# Designing a nanobody against a PIN domain protein

The target is a bacterial PIN domain-containing protein.

Target sequence: MRALLDTHVFLWLQTVPERLGAHLDMLADPQTELLVSAASSWEIAVKYALGRLPLPESPERWTPERIRAIGAQPISIEHGHVLAVAALPRLHRDPFDRVLVAQALVLDATLTTADEVLTRYPARTLLVGGRA

Starting nanobody, numbered sequentially rather than by an antibody scheme: QVQLQESGGGLVQPGGSLRLSCAASGFTFRGYGMSWVRQAPGEGREWVSSIYSNPDFKFYAKSVKGRFTIARDNVKNTLYLLMDSLKSDDTAVYYCAKDKDILSREADSWGQGTQVTVSS

Structure prediction before any mutation:
């Protein structure tokens, strides 16, 4: 399985993996190809700079190190990815999420997400995490 | 219903120590980040420290780093704050808080608070 992680799932793997429940074993399976988008790196940097996301060190060092540590492939944002956002139904407004959905479609990956709204988009999704 | 109850506050001399506790119930404790927040008289609330299940994720405000230690006991559903080398600037009501969202420092629940007074 090619799992494109949303930002919350990527962070929960580092901070509170218990929130992933039974899906933790699947995400840890060597047969699962983990993908982390630059959109998630961007969201982390924004939230850190605003003082809303504490990290053990700056996101410039922390985020690439964690991507490597979980064996994930870092995925760049390309023009084709972001332009595909234009064809998405208007189910919500979060631009980070909408880029992730578009990337999941373009890359033929399963978007692994804690947000039920994302399951309504045309991309394949896996809903994980517990009750918020 | 989420319930958080702080205890362990009191009056202490500068340089002294206190241990705060927060008993948690009504949610899966180990699945959430937890924080200490304080409020001095006439001031806004100030974030003090946060902890997650992963022990690498313990964070401190600059004003308390090296003096305070946050800890949690996931069996007893209890959050702790060990405060050493207390100063008059540490005088405040201390609140235990349950994090709402990892991408936000917003709490969705907190307790009644416990008073810490450091008198010279």
């Amino acid at each position: 399985m090619r799992a494109l992680l949303d930002t919350h799932v990527f962070l929960w793997l580092q901070t509170v993996p218990e929130r992933l429940g039974a899906h933790l074993d699947m995400l840890a399976d060597p047969q699962t190809e983990l993908l982390v988008s630059a959109a998630s790196s961007w969201e982390i940097a924004v939230k850190y700079a605003l003082g809303r996301l504490p990290l053990p060190e700056s996101p410039e060092r922390w985020t690439p190190e964690r991507i490597r540590a979980i064996g994930a492939q870092p995925i760049s944002i390309e023009h084709g990815h972001v332009l595909a956002v234009a064809a998405l139904p208007r189910l919500h407004r979060d631009p980070f999420d909408r880029v992730l959905v578009a990337q999941a479609l373009v890359l033929d990956a399963t978007l692994t997400t804690a947000d039920e709204v994302l399951t309504r988009y045309p991309a394949r999704t896996l809903l994980v995490g517990g009750r918020a | 219903q989420v319930q958080l109850q702080e205890s362990g506050g009191g009056l202490v001399q500068p340089g002294g120590s206190l241990r705060l506790s927060c008993a948690a119930s009504g949610f899966t404790f180990r699945g959430y980040g937890m924080s200490w927040v304080r409020q001095a008289p006439g001031e806004g609330r100030e974030w003090v420290s946060s902890i997650y299940s992963n022990p690498d994720f313990k964070f401190y405000a600059k004003s308390v780093k090296g003096r305070f230690t946050i800890a949690r006991d996931n069996v007893k559903n209890t959050l702790y704050l060990l405060m050493d080398s207390l100063k008059s600037d540490d005088t405040a009501v201390y609140y235990c808080a349950k994090d709402k969202d990892i991408l936000s420092r917003e709490a969705d629940s907190w307790g009644q608070g416990t008073q810490v007074t450091v008198s010279s």

Every structure and every change in binding described here comes from computation, not from experiment.

## Tryptophan at 102 and 103

Problem: Does it help to put tryptophan in place of both Ile102 and Leu103, in the binder's CDR3 loop?

Solution: The pair is predicted to impair binding. Neither the starting design nor the mutant has a reliable placement on the target, so contacts cannot explain why. The starting design remains the baseline, the design to beat.

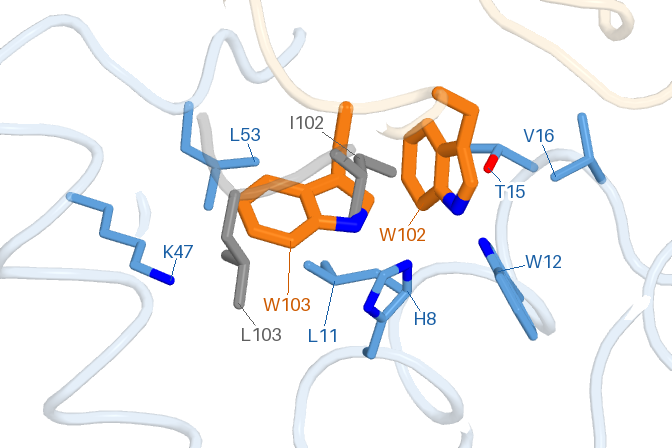
Binder Trp102 and Trp103 near target His8, Leu11 and Trp12, with old side chains overlaid in gray, new ones in orange and target residues in blue. Dashes in these pictures mark polar contacts in a single prediction; some don't hold up in repeat predictions, and the text doesn't count them.

## Leucine at 52, methionine at 56

Problem: What about leucine in place of Tyr52 and methionine in place of Asp56, in CDR2?

Solution: By the model, this mutant is less likely to bind. Trading polar groups for greasy ones leaves the binder's position unresolved, and both substitutions are dropped.

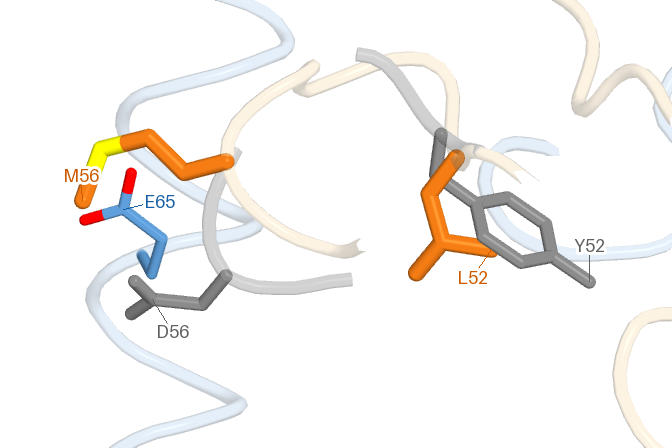
Binder Leu52 and Met56, with the old side chains overlaid, and target Glu65.

## Methionine at 52, aspartate at 105

Problem: How does the binder fare with methionine in place of Tyr52 and aspartate in place of Arg105?

Solution: Predicted binding worsens. CDR2 loses a ring and a CDR3 charge is reversed, but there is still no trustworthy complex to interpret. The baseline stands.

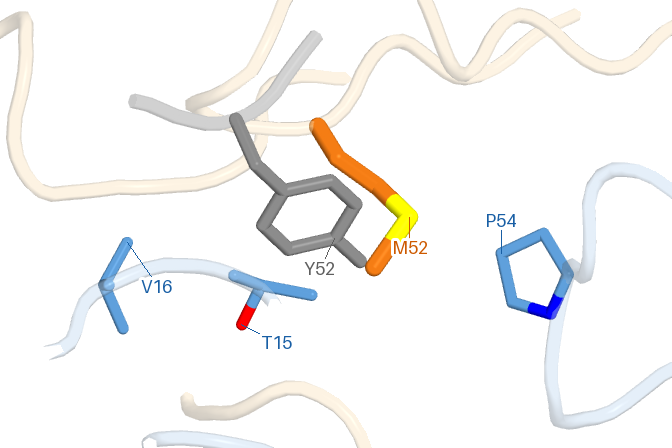
The binder's Met52 substitution beside target Thr15, Val16 and Pro54.

## Tryptophan at 32, tyrosine at 57

Problem: What follows from tryptophan in place of Tyr32 in CDR1 and tyrosine in place of Phe57 in CDR2?

Solution: The model finds this mutant far more likely to bind, and it becomes the baseline. A definite complex appears, with binder Trp32 resting against target Arg19 and Ala132. Binder Tyr57 lies against target Gln14, Thr15, Pro56 and Trp62, and hydrogen-bonds to that tryptophan. Phenylalanine has no hydroxyl to offer such a bond, though this mutant alone cannot separate the two substitutions.

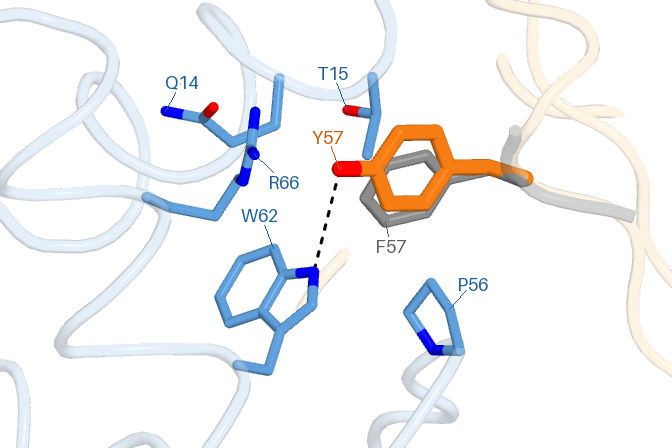
The binder's Tyr57 substitution among target Gln14, Thr15, Pro56 and Trp62.

## Isoleucine at 54, asparagine at 103

Problem: What happens with isoleucine in place of Asn54 and asparagine in place of Leu103?

Solution: Together they are predicted to impair binding severely, and are discarded. In the baseline, binder Asn54 hydrogen-bonds to the backbone of target Gln14 and Thr15, while binder Leu103 nestles among target Thr7, His8, Leu11, Glu43 and Lys47. The mutant has no dependable placement, plausibly because a polar site turns greasy and a greasy one polar.

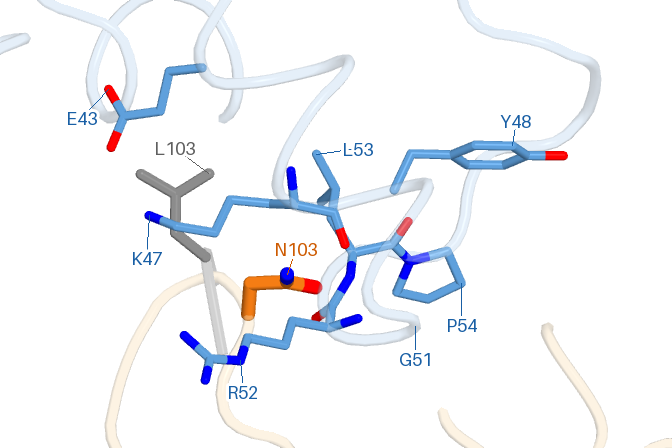
The binder's Asn103 substitution, overlaid on the earlier complex, near target Glu43, Lys47 and Leu53.

## Aspartate at 103, glutamate at 104

Problem: How does CDR3 respond to aspartate in place of Leu103 and glutamate in place of Ser104?

Solution: Binding becomes less likely in the model, so the baseline stays. Binder Asp103 gains a hydrogen bond to target His8 and a salt bridge to target Lys47, but gives up leucine's contacts with Thr7 and Leu11 and sits near the target's negative Glu43. Binder Glu104, like the serine, only grazes target Arg52. Lost packing and charge repulsion may outweigh the new bonds.

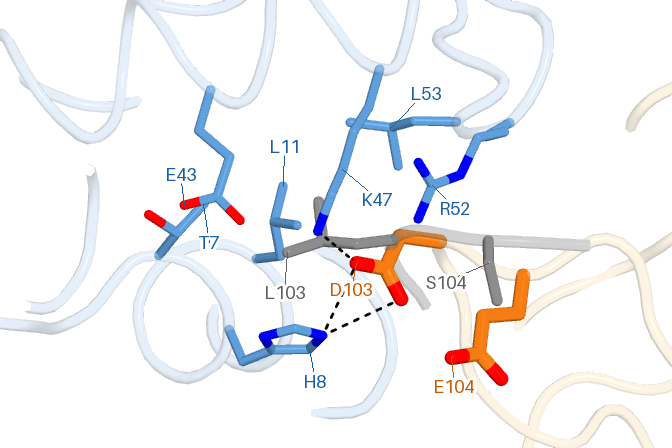
The binder's Asp103 and Glu104 substitutions with target His8, Glu43, Lys47 and Arg52.

## Tyrosine at 32

Problem: What does restoring tyrosine in place of Trp32 do?

Solution: Predicted binding is essentially unchanged, and the baseline keeps Trp32. The smaller ring still meets target Arg19, losing only target Ala132. Since this mutant differs from the start only by Tyr57, that substitution appears sufficient for the earlier large gain.

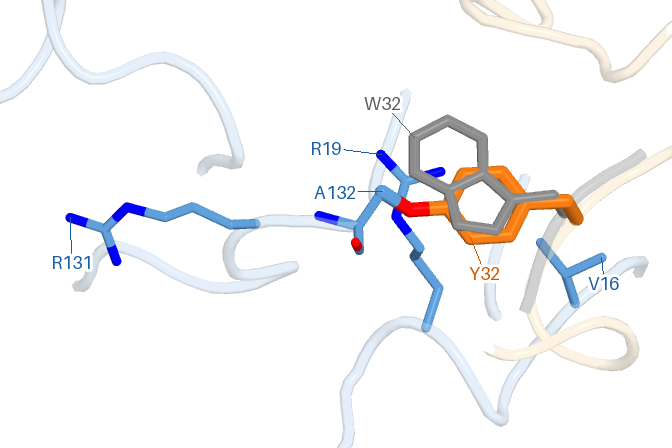
The binder's Tyr32 substitution near target Arg19, Arg131 and Ala132.

## Asparagine at 101, glycine at 103

Problem: What comes of asparagine in place of Asp101 and glycine in place of Leu103?

Solution: The mutant is much less likely to bind, by the model, and is set aside. Binder Asp101, which hydrogen-bonds to target His8 in the baseline, loses its charge. Glycine removes leucine's packing surface and may loosen CDR3. Either could explain why the binder no longer settles in a clear position.

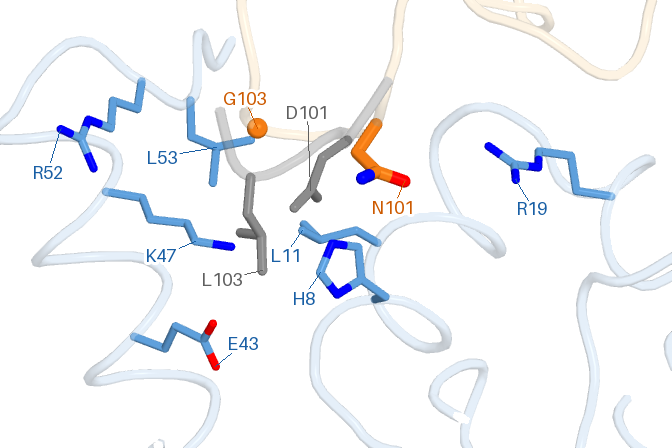
The binder's Asn101 and Gly103 substitutions with target His8, Leu11 and Lys47.

## Leucine at 32, tyrosine at 101

Problem: Does the binder benefit from leucine in place of Trp32 and tyrosine in place of Asp101?

Solution: A large loss of binding is predicted, and neither is kept. The complex becomes uncertain, perhaps because the ring against target Arg19 is gone, or because bulky tyrosine cannot copy aspartate's bond to target His8.

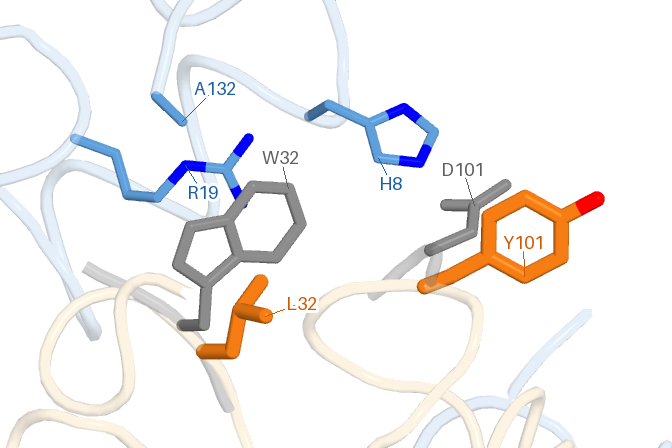
The binder's Leu32 and Tyr101 substitutions with target His8, Arg19 and Ala132.

## Phenylalanine at 57, tyrosine at 59

Problem: What if a hydroxyl moves within CDR2, with phenylalanine in place of Tyr57 and tyrosine in place of Phe59?

Solution: The swap is predicted to impair binding greatly, leaving no reliable complex, and the baseline holds. Removing the group that bonds to target Trp62 is a likely cause. The added hydroxyl may also suit poorly the nonpolar target patch under binder Phe59: Pro54, Leu55 and Pro56.

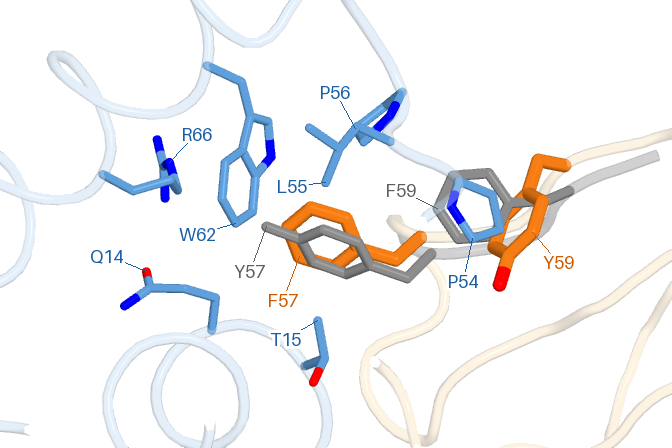
The binder's Phe57 and Tyr59 substitutions with target Pro54, Leu55, Pro56 and Trp62.

## Tyrosine at 56

Problem: What is the effect of tyrosine in place of Asp56?

Solution: This substitution is predicted to improve binding and joins the baseline. The binder's aspartate hardly reaches target Pro56, whereas tyrosine lies against it. Aromatic rings pair well with proline's nonpolar ring, which probably explains the gain.

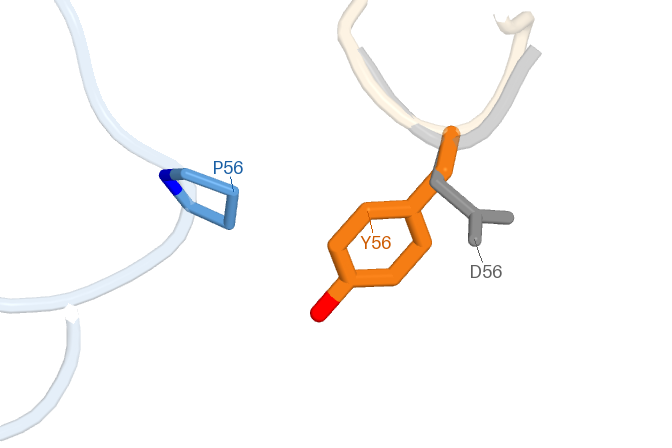
The binder's Tyr56 substitution beside target Pro56.

## Glutamate at 100

Problem: Does a CDR3 charge reversal, glutamate in place of Lys100, matter?

Solution: By the model, the mutant is about as likely to bind, so Lys100 stays. Lysine has no consistent target partner, while glutamate forms salt bridges with target Arg19 and Arg131 and a backbone hydrogen bond to the former. These may only repay the cost of pulling charges away from water.

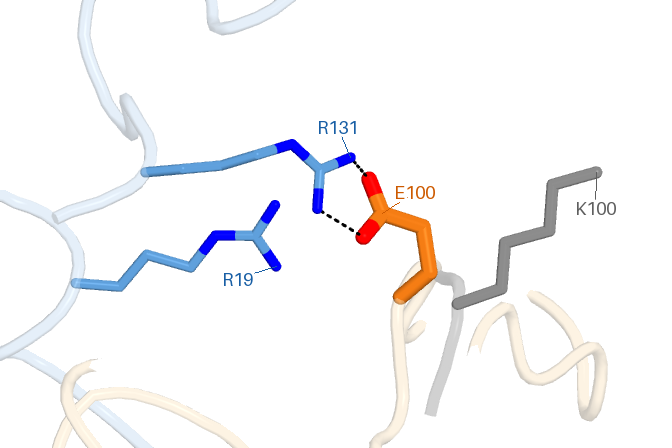
The binder's Glu100 substitution with target Arg19 and Arg131.

## Tyrosine at 32, glutamate at 100

Problem: What about combining tyrosine in place of Trp32 with glutamate in place of Lys100?

Solution: Predicted binding stays level, and the baseline is unchanged. Binder Trp32 touches target Arg19 and Arg131 in this baseline. In the mutant, both the tyrosine's packing and the glutamate's salt bridge involve only Arg19, suggesting that contact with Arg131 is dispensable.

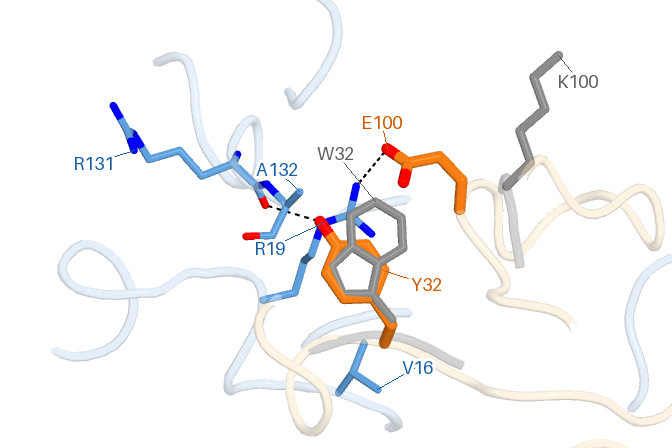
The binder's Tyr32 and Glu100 substitutions near target Arg19 and Arg131.

## Methionine at 31, histidine at 59

Problem: How do methionine in place of Gly31 and histidine in place of Phe59 perform?

Solution: They make binding far less likely in the model and are dropped. In CDR1, Met31 presses on target Glu18 and Arg19, which glycine only brushes. However, the more polar His59 keeps only target Pro54, losing Leu55 and Pro56. Binder Arg30 also leaves target Glu18, and binder Ser53 loses its backbone bond to target Thr15, so the damage seems to spread.

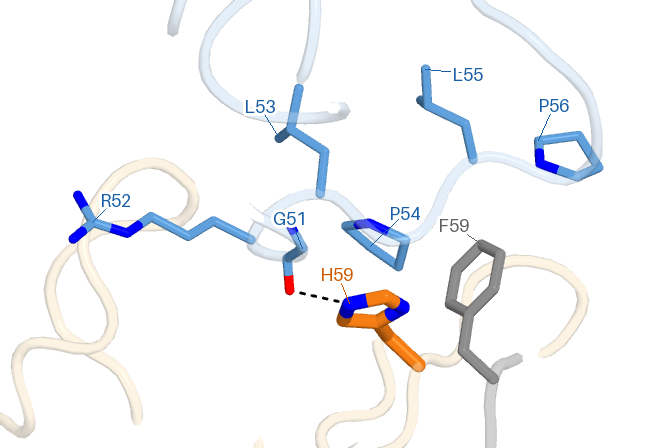
The binder's His59 substitution beside target Pro54, Leu55 and Pro56.

## Tyrosine at 32, glutamate at 99

Problem: What results from tyrosine in place of Trp32 with glutamate in place of Asp99?

Solution: The mutant is more likely to bind, by the model, and becomes the baseline. The contacts do not explain why. Binder Tyr32 keeps target Arg19 but loses Arg131, binder Arg105 loses target Arg52, and neither acid at CDR3 position 99 consistently touches the target. Tyr32 makes little difference in earlier mutants, which hints at Glu99, but that substitution is never tested alone.

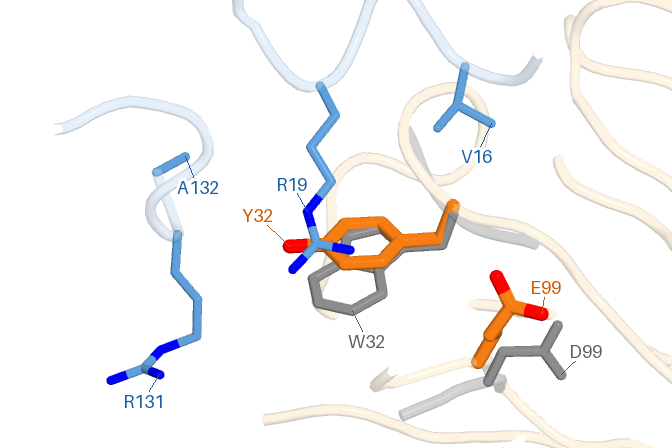
The binder's Tyr32 and Glu99 substitutions with target Val16, Arg19 and Arg131.

## Glycine at 53, tryptophan at 59

Problem: How does CDR2 take glycine in place of Ser53 and tryptophan in place of Phe59?

Solution: Predicted binding falls sharply, and the baseline stands. Binder Ser53 hydrogen-bonds to target Glu18 and the backbone of target Thr15, whereas the mutant cannot be placed reliably. Glycine lacks serine's hydroxyl, and tryptophan may be too large for phenylalanine's site.

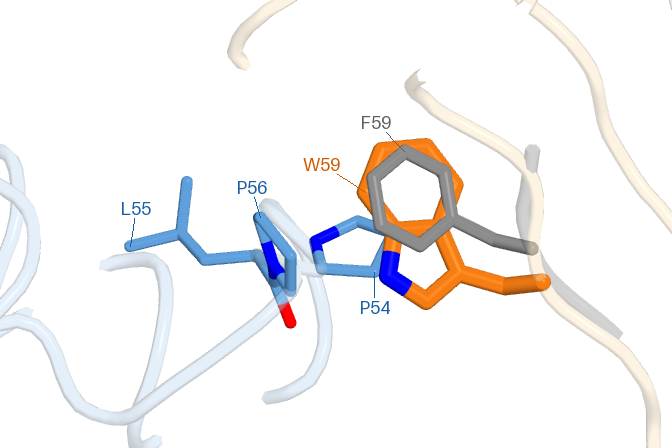
The binder's Trp59 substitution with target Pro54, Leu55 and Pro56.

## Histidine at 53, aspartate at 104

Problem: What changes with histidine in place of Ser53 and aspartate in place of Ser104?

Solution: The pair is predicted to impair binding heavily and is not kept. Binder His53 still bonds to target Glu18 but loses both bonds to target Thr15, perhaps because its bulk holds CDR2 away. Binder Asp104 merely skims target Arg52, as serine does, and binder Leu103 loses contact with target Lys47.

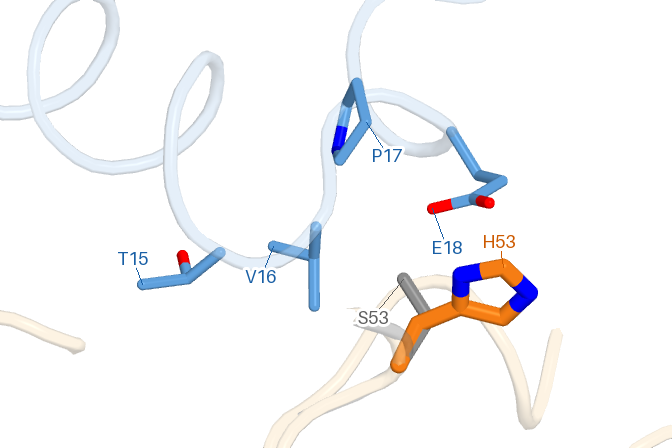
The binder's His53 substitution near target Thr15, Val16 and Glu18.

## Aspartate at 56, phenylalanine at 57

Problem: What if the binder has aspartate in place of Tyr56 and phenylalanine in place of Tyr57?

Solution: The model makes this mutant far less likely to bind, and both tyrosines stay. Neither replacement holds on to target Pro56. Binder Phe57 still touches target Gln14, Thr15 and Trp62, but without the hydrogen bond, consistent with the earlier evidence for each tyrosine.

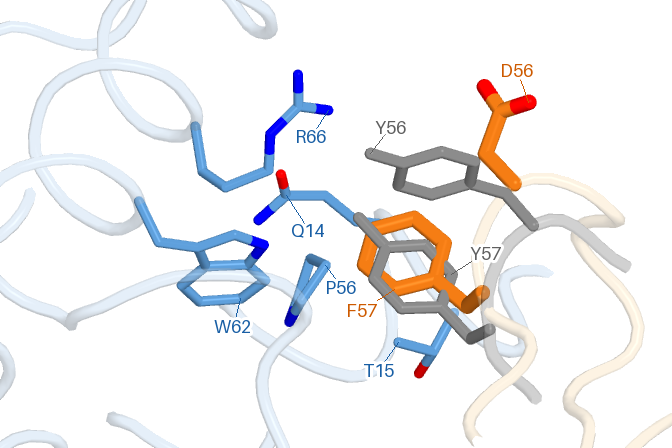
The binder's Asp56 and Phe57 substitutions with target Thr15, Pro56 and Trp62.

## What the predictions favor

The best design carries tyrosine in place of Asp56, tyrosine in place of Phe57 and glutamate in place of Asp99. It has a well-defined modelled interface and is predicted to be far more likely to bind than the start.

Final sequence: QVQLQESGGGLVQPGGSLRLSCAASGFTFRGYGMSWVRQAPGEGREWVSSIYSNPYYKFYAKSVKGRFTIARDNVKNTLYLLMDSLKSDDTAVYYCAKEKDILSREADSWGQGTQVTVSS

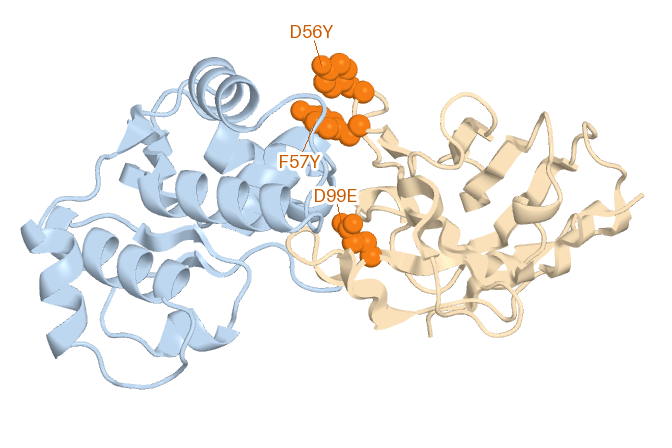
The final complex, with the target pale blue, the binder pale orange and the substituted side chains as orange spheres.

The predictions favor an aromatic CDR2 face over the target's Pro54, Leu55 and Pro56. The clearest evidence supports binder Tyr57, which also hydrogen-bonds to target Trp62, and binder Tyr56.

Paired substitutions suggest, less directly, what to preserve in the binder: phenylalanine at 59, small polar Ser53 and Asn54 against the target backbone around Thr15, Asp101 beside target His8, and hydrophobic Leu103 near target Leu11. Either tyrosine or tryptophan serves at binder position 32, and Glu99 is worth retaining although its role is unexplained.

The predictions disfavor mutants that remove the hydroxyl at binder position 57, change the ring at 59, replace Ser53 with glycine or histidine, or make position 103 polar or tiny. New salt bridges alone are a poor guide, since those at binder positions 100 and 103 come with no predicted gain.